# An antibody Fv against a glutathione S-transferase domain protein from Alphaproteobacteria

Target sequence: MTPAYKILTVSEWAVAEAAGLYEGSDVDRADGFIHLSTDAQLHETARKHYAGRDDLMILTLDADHPPLKALIRWEPSRGGALFPHIYGDLRTEWVMAARPASVDADGRLRIDP

Starting heavy (HC) and light (LC) chains, each numbered sequentially: VH: EVQLQESGPSLVKPSQTLSLTCSVTGDSWDGKSMSWIRKFPGNKLEYMGYILMFDFTFYHPSLKSRISITRDTSKNQHYLQLSSVTTEDTATYYCANNTLDYWGEGTLVTVSA VL: DIVLTQSPATLSVTPGDSVSLSCRASQSLERRLHWYQQKSHESPRLLIKYANKLDSGIPSRFSGSGSGTDFTLSINSVETEDFGMYFCQQFSDTQYTFGGGTKLEIK

Predicted structure:
């Protein structure tokens, strides 16, 4: 198991449940893939892109799950580190956990248990 | 397989609170999220509201002051309460999962003096 | 809220005819629209997901097309079990809405 994480809004998650899949954020769609974070990358992603948001969910995925693994590419991003990217839709049945979260104005991530 | 079953009164007097229960059985966990839909005489459907994991709720704006959707995960039950009913609330009430591919049988509720 | 307008309100056909049912949205949904069938005294049944994806177990004579604001459900060679109500439903925002329905009835 290799955990990977997606930060999204509660509203995006509601729509994804209705669809059975998540197509990605506006940024994901513009880039052509869904951005994920590793555990080591999650807090910096939250700080850089989600500061001040209190309407978030963190999805946990297994990057080694065969149908998901077939869509994942590990590609360099900020700082040269490899980030997992999904080239395709994220099916809601692949989500192992979904946890409410917020990021304060200082960029500090809080994840509800 | 998942089974959904609505239960509650078939007749409610105006100004009272309509209370319905949706019981979930089966081996799937897709009963954590739940939608309530009603069908009026004349075949019009209304998406009344829904509850996500972690008790986030979304309600139709016209119902927001009188609707409550809750759940008890230990009993695999979801609840709809609609206060201050009028004859215009006469409808068949359904529970369904949030992708709406699995529906209860529906229960007709008549609001009459 | 997002209004879905279905037309025609009623469509009378003979088994074997091919038909198209329209759903028009008051704003773009992209492809975030489902189609449902509801026969008398039954619960609704999901037919088409995400505008054009046939749900598991649904006969291939059903198909969906469209994106944005204009969507179509097509039934190639209507069978006697197909008569009933058809609804579109959008999930483009968090306030989900249904269209007013089209009644498919025998001529």
């Amino acid at each position: 198991m290799t955990p990977a994480y997606k930060i999204l809004t509660v509203s995006e998650w509601a729509v994804a449940e209705a669809a059975g899949l998540y197509e990605g954020s506006d940024v994901d769609r513009a880039d052509g893939f869904i951005h994920l974070s590793t555990d080591a990358q999650l807090h910096e992603t939250a700080r850089k892109h989600y500061a001040g948001r209190d309407d978030l969910m963190i999805l946990t995925l297994d990057a080694d799950h065969p149908p998901l693994k077939a869509l994942i590419r590990w590609e360099p991003s900020r700082g040269g580190a490899l980030f997992p990217h999904i080239y395709g839709d994220l099916r809601t049945e692949w989500v192992m956990a979904a946890r409410p979260a917020s990021v304060d104005a200082d960029g500090r991530l809080r994840i509800d248990p | 397989e998942v089974q959904l079953q609505e239960s509650g009164p078939s007749l409610v007097k105006p100004s009272q609170t309509l209370s319905l229960t949706c019981s979930v059985t089966g081996d799937s966990w897709d009963g954590k999220s739940m939608s309530w839909i009603r069908k009026f005489p004349g075949n019009k459907l209304e998406y009344m509201g829904y509850i996500l994991m972690f008790d986030f709720t979304f309600y139709h704006p016209s119902l927001k002051s009188r609707i409550s959707i809750t759940r008890d995960t230990s009993k695999n039950q979801h609840y709809l309460q609609l206060s201050s009913v009028t004859t215009e609330d006469t409808a068949t009430y359904y529970c369904a999962n949030n992708t709406l591919d699995y529906w209860g049988e529906g229960t007709l509720v008549t609001v009459s003096a | 809220d997002i209004v879905l307008t279905q037309s025609p309100a009623t469509l009378s056909v003979t088994p074997g005819d091919s038909v198209s049912l329209s759903c028009r949205a008051s704003q773009s949904l992209e492809r975030r629209l489902h189609w449902y069938q509801q026969k008398s005294h039954e619960s609704p049944r999901l037919l088409i997901k995400y505008a054009n994806k046939l749900d598991s177990g649904i006969p291939s004579r059903f198909s969906g097309s469209g994106s944005g604001t204009d969507f179509t459900l097509s039934i190639n060679s209507v069978e006697t079990e197909d008569f009933g109500m058809y609804f579109c439903q959008q999930f483009s925002d968090t306030q989900y809405t249904f269209g007013g329905g089209t009644k498919l009835e025998i001529k």

All structures and binding outcomes here were computed predictions, not measurements.

## CDR-H3 and the helix around target Glu17

Step 1 made HC L100R in CDR-H3, where the leucine had no steady target contact. The mutation was predicted to be deleterious. No reliable binding pose emerged, and since the leucine offered no contact to lose, it may have supported the loop's shape.

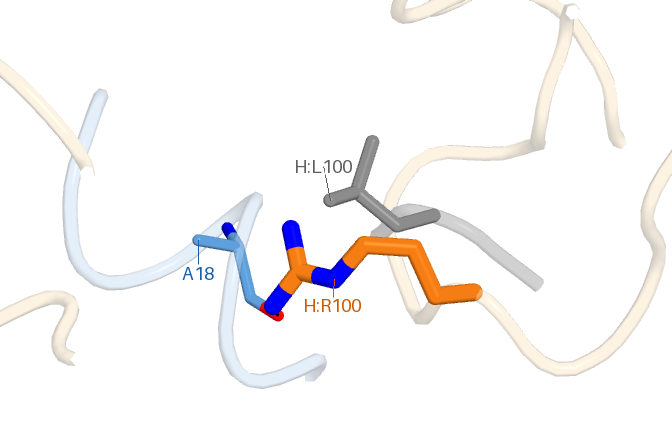
HC L100R near target Ala18, with the old side chain gray, the new one orange and target residues blue. Dashes in these pictures mark polar contacts in a single prediction; a bond that most other predictions lack is treated as absent in the text.

Step 2, HC T99A, shortened a neighboring threonine that packed on target Ala18. This was predicted to be neutral. The alanine only grazed target Glu17 and Ala18, suggesting that the packing mattered little in this design.

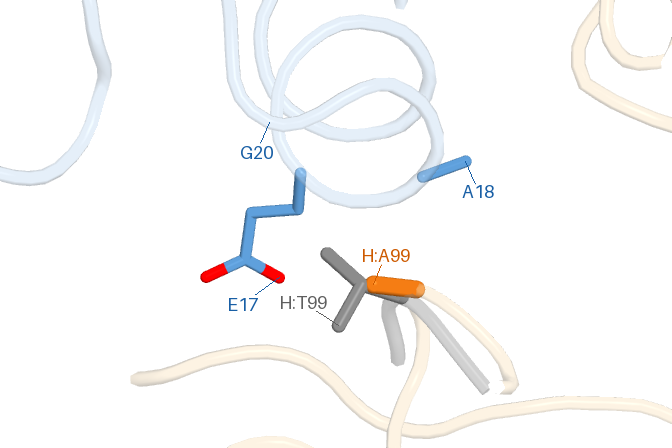
HC T99A with target Glu17, Ala18 and Gly20.

In step 3, HC N98T replaced an asparagine hydrogen-bonded to target Glu17. The predicted effect was negative, and the complex could not be modelled confidently. Threonine can also donate a hydrogen bond, but its shorter, branched side chain probably could not reach the carboxylate.

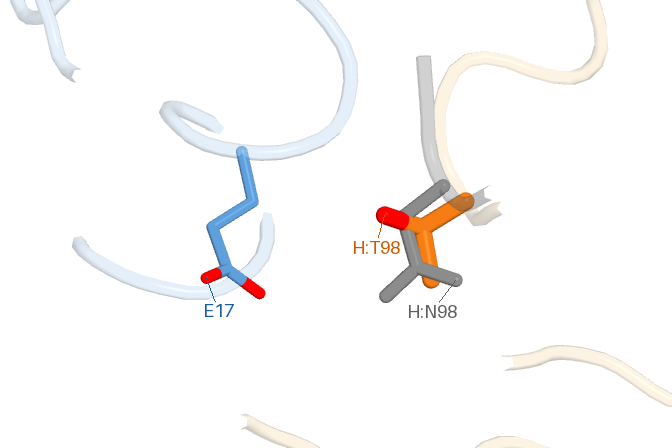
HC N98T beside target Glu17.

## The light-chain face and adjoining heavy-chain loops

Step 4 combined LC R31Q/F91W. LC Arg31 in CDR-L1 had brushed target Glu23, while LC Phe91 in CDR-L3 packed on target Ala18 and Ala19. The pair was expected to reduce affinity relative to the template, the best design so far. No dependable pose resulted. Tryptophan may have crowded the helix, though the lost positive charge could also have mattered.

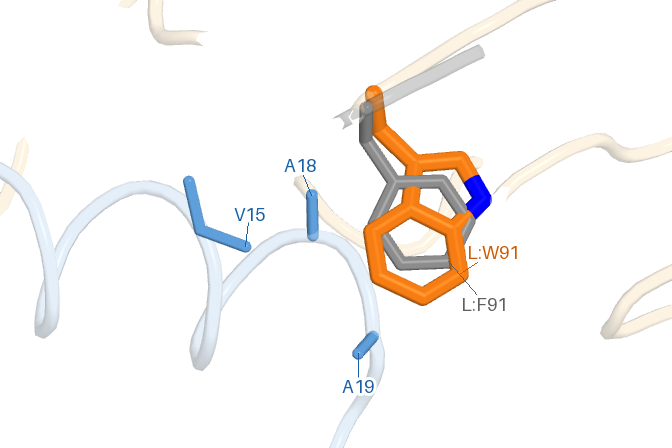
LC F91W with target Val15, Ala18 and Ala19.

Step 5 paired HC L52F/LC Y96F. The CDR-H2 leucine packed on target Ala14; the CDR-L3 tyrosine hydrogen-bonded to that residue's backbone and packed on target Ala18. Together they were predicted to be tolerated, with no clear gain. HC Phe52 spread over target Trp13, Ala14 and Glu17, and LC Phe96 kept only the packing. Target Ala18 lost its backbone hydrogen bond with LC His34 and its packing with LC Phe91, so gains and losses may have cancelled.

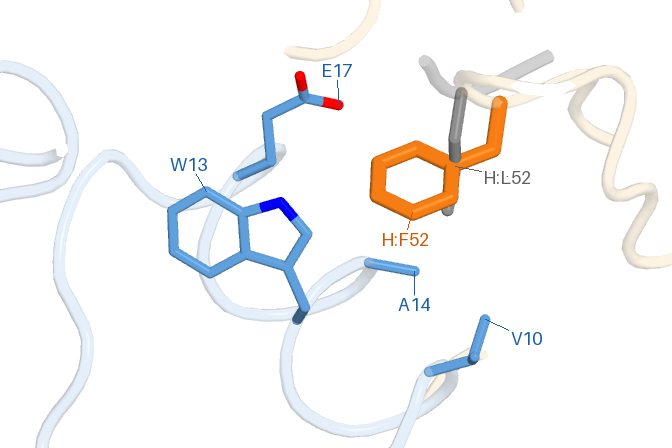
HC L52F with target Val10, Trp13, Ala14 and Glu17.

Step 6, LC R32Q, removed a CDR-L1 arginine that formed a salt bridge with target Glu23 but also lay near target Arg29. This was predicted to be strongly damaging. The model gave no trustworthy pose, suggesting that the salt bridge outweighed the nearby repulsion.

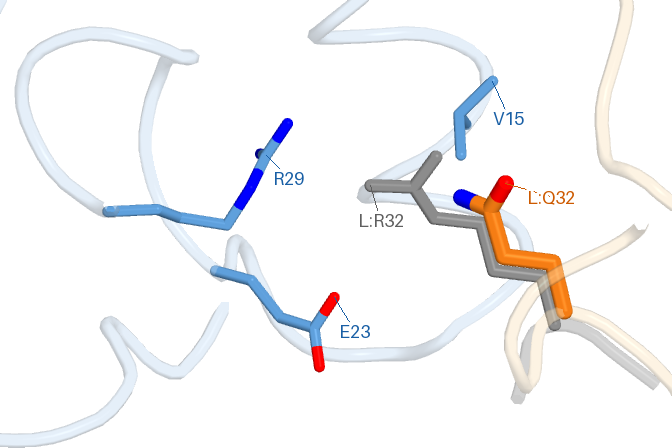
LC R32Q laid onto the template's pose, with target Val15, Glu23 and Arg29.

Step 7 made LC Y96F alone, removing the hydroxyl from the tyrosine that bonded to target Ala14 and packed on Ala18. The mutation was predicted to be beneficial, and this design became the template. The ring stayed on target Ala18, so the hydrogen bond may not have repaid the cost of burying a polar group. In hindsight, HC L52F had apparently offset this benefit in step 5.

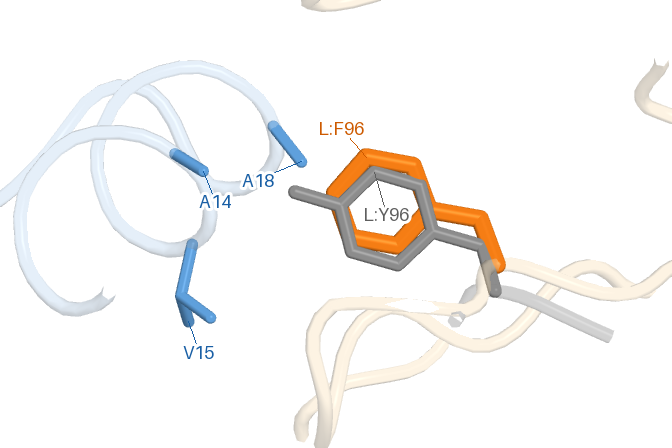
LC Y96F with target Ala14, Val15 and Ala18.

## Around target Ala14 and Ala18

Step 8 repeated HC T99A on the new template, where the threonine only skimmed target Glu17 through Gly20. The variant was inferior by the score. It bound in a different modelled pose, with the alanine just reaching target Val15 and Ala18. The threonine's faint contacts did not explain this, and comparison with step 2 suggested that its role depended on the surrounding design.

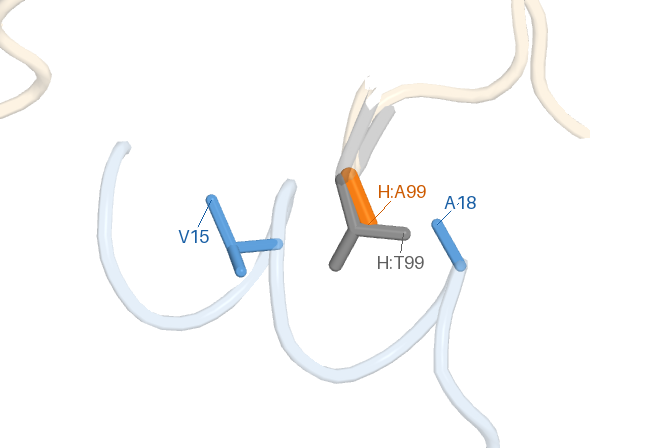
HC T99A with target Val15 and Ala18, the old binder laid onto the new pose.

Step 9, HC Y50D, exchanged a CDR-H2 tyrosine packed on target Ala14. It was expected to reduce affinity sharply, and no convincing pose was found. Aspartate probably removed nonpolar cover while placing a charge against a methyl group.

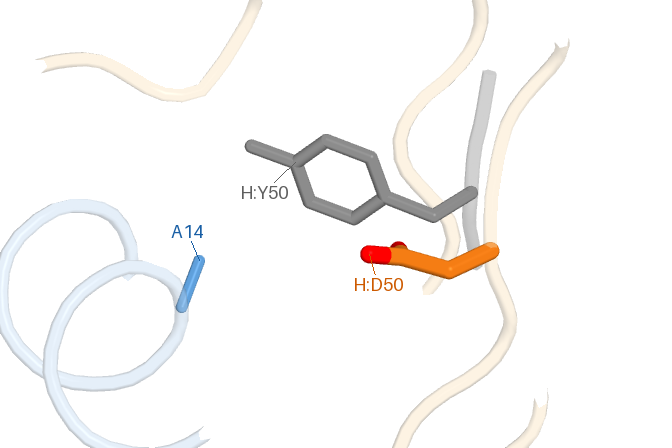
HC Y50D beside target Ala14.

Step 10 joined HC L52F/T99D, changing the leucine on target Ala14 and the threonine skimming target Glu17 through Gly20. The predicted effect was strongly negative. HC Phe52 covered target Val10, Trp13, Ala14 and Glu17, while HC Asp99 made only glancing contacts. HC Asn98 lost its bond to target Glu17, and LC His34 and Phe91 lost their hold on target Ala18. Those light-chain losses echoed step 5, possibly implicating the larger ring; the aspartate may also have repelled target Glu17.

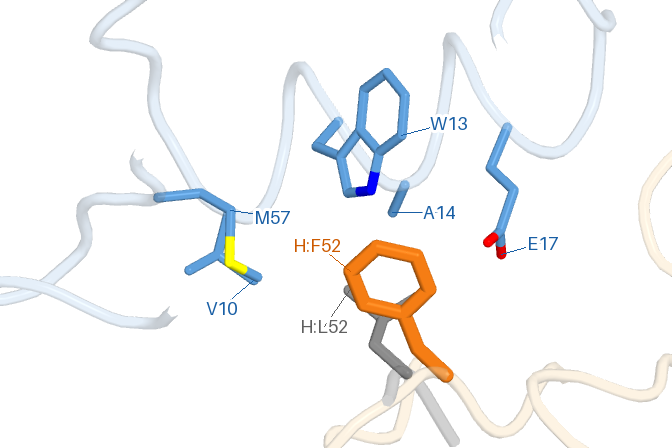
HC L52F with target Val10, Trp13, Ala14, Glu17 and Met57.

Step 11, LC T94V, altered a CDR-L3 threonine packed on target Ser11. It was predicted to be neutral and was not kept. Valine preserved the contact, although HC Phe58 lost its packing on target Ala14. Shape seemed to matter more here than the hydroxyl.

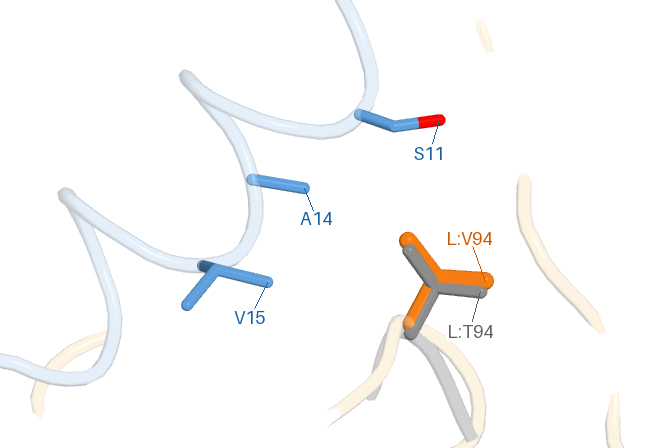
LC T94V with target Ser11, Ala14 and Val15.

## The target strands and the neighboring helix

Step 12 introduced HC F54L/LC F91M. In this template the CDR-H2 ring packed on target Pro100, and the light-chain ring on target Ala18 and Ala19. The combination was predicted to be highly deleterious, leaving no credible pose. A flexible methionine may have covered the alanines poorly, but neither mutation was tested alone.

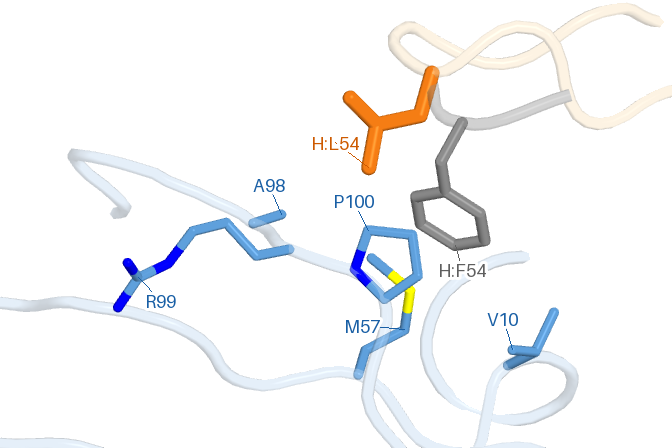
HC F54L with target Val10, Met57, Ala98, Arg99 and Pro100.

Step 13, LC H34Y/F96D, changed two partners of target Ala18: the CDR-L1 histidine bonded to its backbone, and the phenylalanine packed against it. The result was far inferior by the score, with no reliable placement. Tyrosine may have been too long to preserve the bond, and aspartate probably suited the nonpolar patch badly.

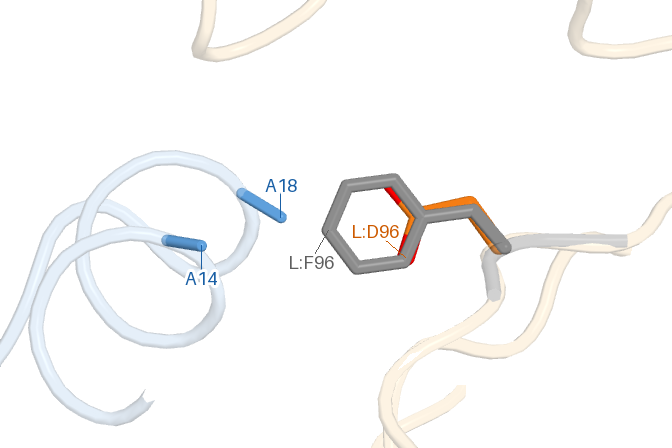
LC F96D laid onto the template's pose, with target Ala14 and Ala18.

Step 14 made HC K32Y/F54V. The CDR-H1 lysine had no steady target contact, and the phenylalanine rested on target Pro100. The pair was predicted to be strongly advantageous and became the template. HC Tyr32 made no steady contact either, but HC Val54 packed on target Met57, Ala98, Arg99 and Pro100. HC Leu52 gained packing on target Glu17, while HC Met53 gained a backbone hydrogen bond to it and packing on target Val95. The compact valine may have let CDR-H2 settle closer, though the tyrosine could have helped indirectly.

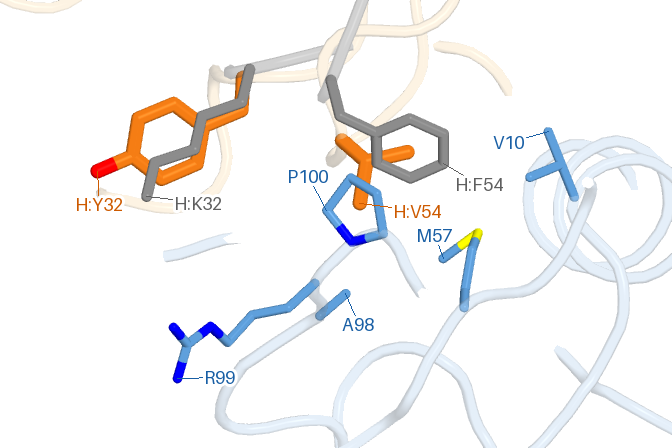
HC K32Y/F54V with target Val10, Met57, Ala98, Arg99 and Pro100.

## Target Glu17 through Glu23

Step 15, LC Y50M, replaced a CDR-L2 tyrosine that packed on target Ala19, Leu21 and Glu23 and hydrogen-bonded to the last. It was predicted to be tolerated, without displacing the template. Methionine merely brushed target Ala19. HC Leu52 moved from target Glu17 to Val10, HC Met53 traded target Val95 and Ala97 for Trp13, and LC Arg32 gained packing on target Val15. These shifts may have compensated.

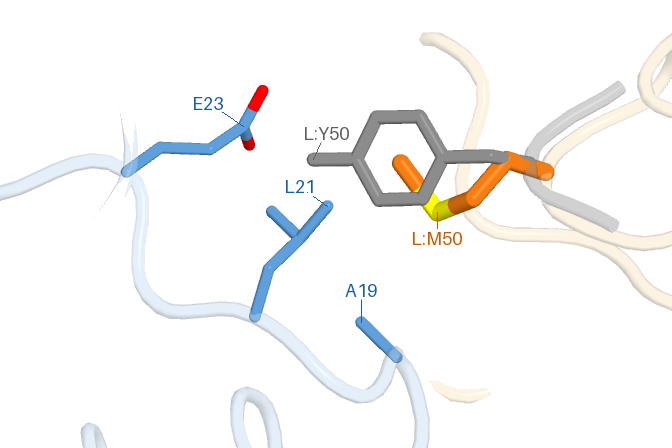
LC Y50M with target Ala19, Leu21 and Glu23.

Step 16 combined HC N98R/LC F96I. The asparagine bonded to and packed on target Glu17, and the ring covered target Ala18. Affinity was expected to fall greatly, and no confident model emerged. Despite its complementary charge, arginine may have been too long for this site; losing the ring was another possible cause.

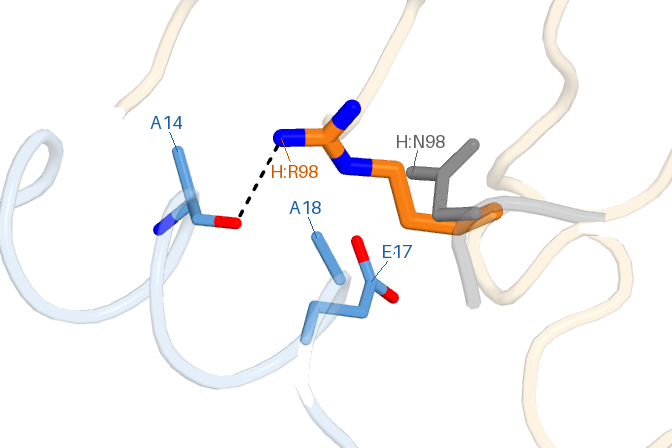
HC N98R with target Ala14, Glu17 and Ala18.

Step 17 paired HC T99A/LC F91M, changing the threonine that skimmed target Glu17 through Gly20 and the ring on target Ala18 and Ala19. This was predicted to be severely damaging, with no dependable pose. Both variants containing LC Met91 fared very poorly, hinting that the ring mattered, although HC T99A had been unfavorable alone in step 8.

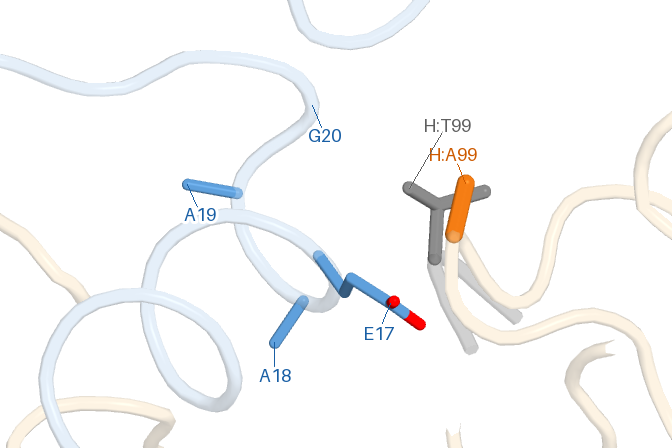
HC T99A laid onto the template's pose, with target Glu17, Ala18, Ala19 and Gly20.

## The interface as a whole

The best design came from step 14 and carried HC K32Y/F54V and LC Y96F. It was far superior to the start by the score, and its interface was modelled confidently.

Final sequences: VH: EVQLQESGPSLVKPSQTLSLTCSVTGDSWDGYSMSWIRKFPGNKLEYMGYILMVDFTFYHPSLKSRISITRDTSKNQHYLQLSSVTTEDTATYYCANNTLDYWGEGTLVTVSA VL: DIVLTQSPATLSVTPGDSVSLSCRASQSLERRLHWYQQKSHESPRLLIKYANKLDSGIPSRFSGSGSGTDFTLSINSVETEDFGMYFCQQFSDTQFTFGGGTKLEIK

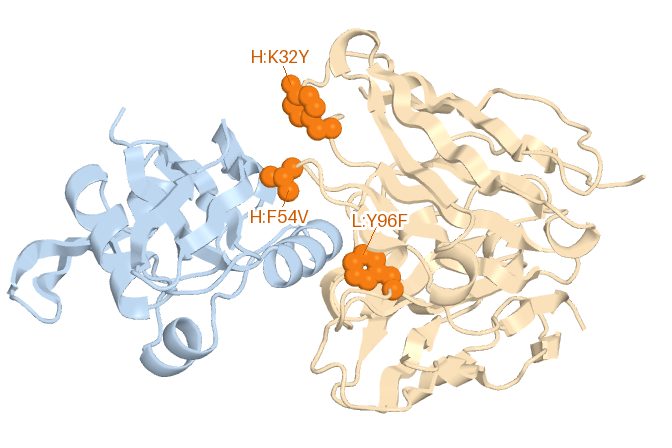
The final complex, with the target pale blue, the binder pale orange and side chains differing from the start as orange spheres.

The predictions favored aromatic cover over the target's helical alanines: HC Tyr50 on Ala14, LC Phe91 on Ala18 and Ala19, and LC Phe96, rather than tyrosine, on Ala18. HC Phe56 and Phe58, never varied, covered target Val10. Against the target strands, the favored design had a compact HC Val54, accompanied by HC Tyr32.

The favored polar partners were HC Asn98 for target Glu17, supported by HC Ser33 and the HC Met53 backbone; positively charged LC Arg32 for target Glu23; and LC His34 for the target Ala18 backbone. LC positions 50 and 94 each tolerated a nonpolar replacement.

The predictions argued against aspartate near the alanine patch or target Glu17, extra bulk at HC position 52, and replacing LC Phe91, although most of that evidence came from paired mutations. They also favored retaining HC Thr99 and Leu100, despite how little either touched the target.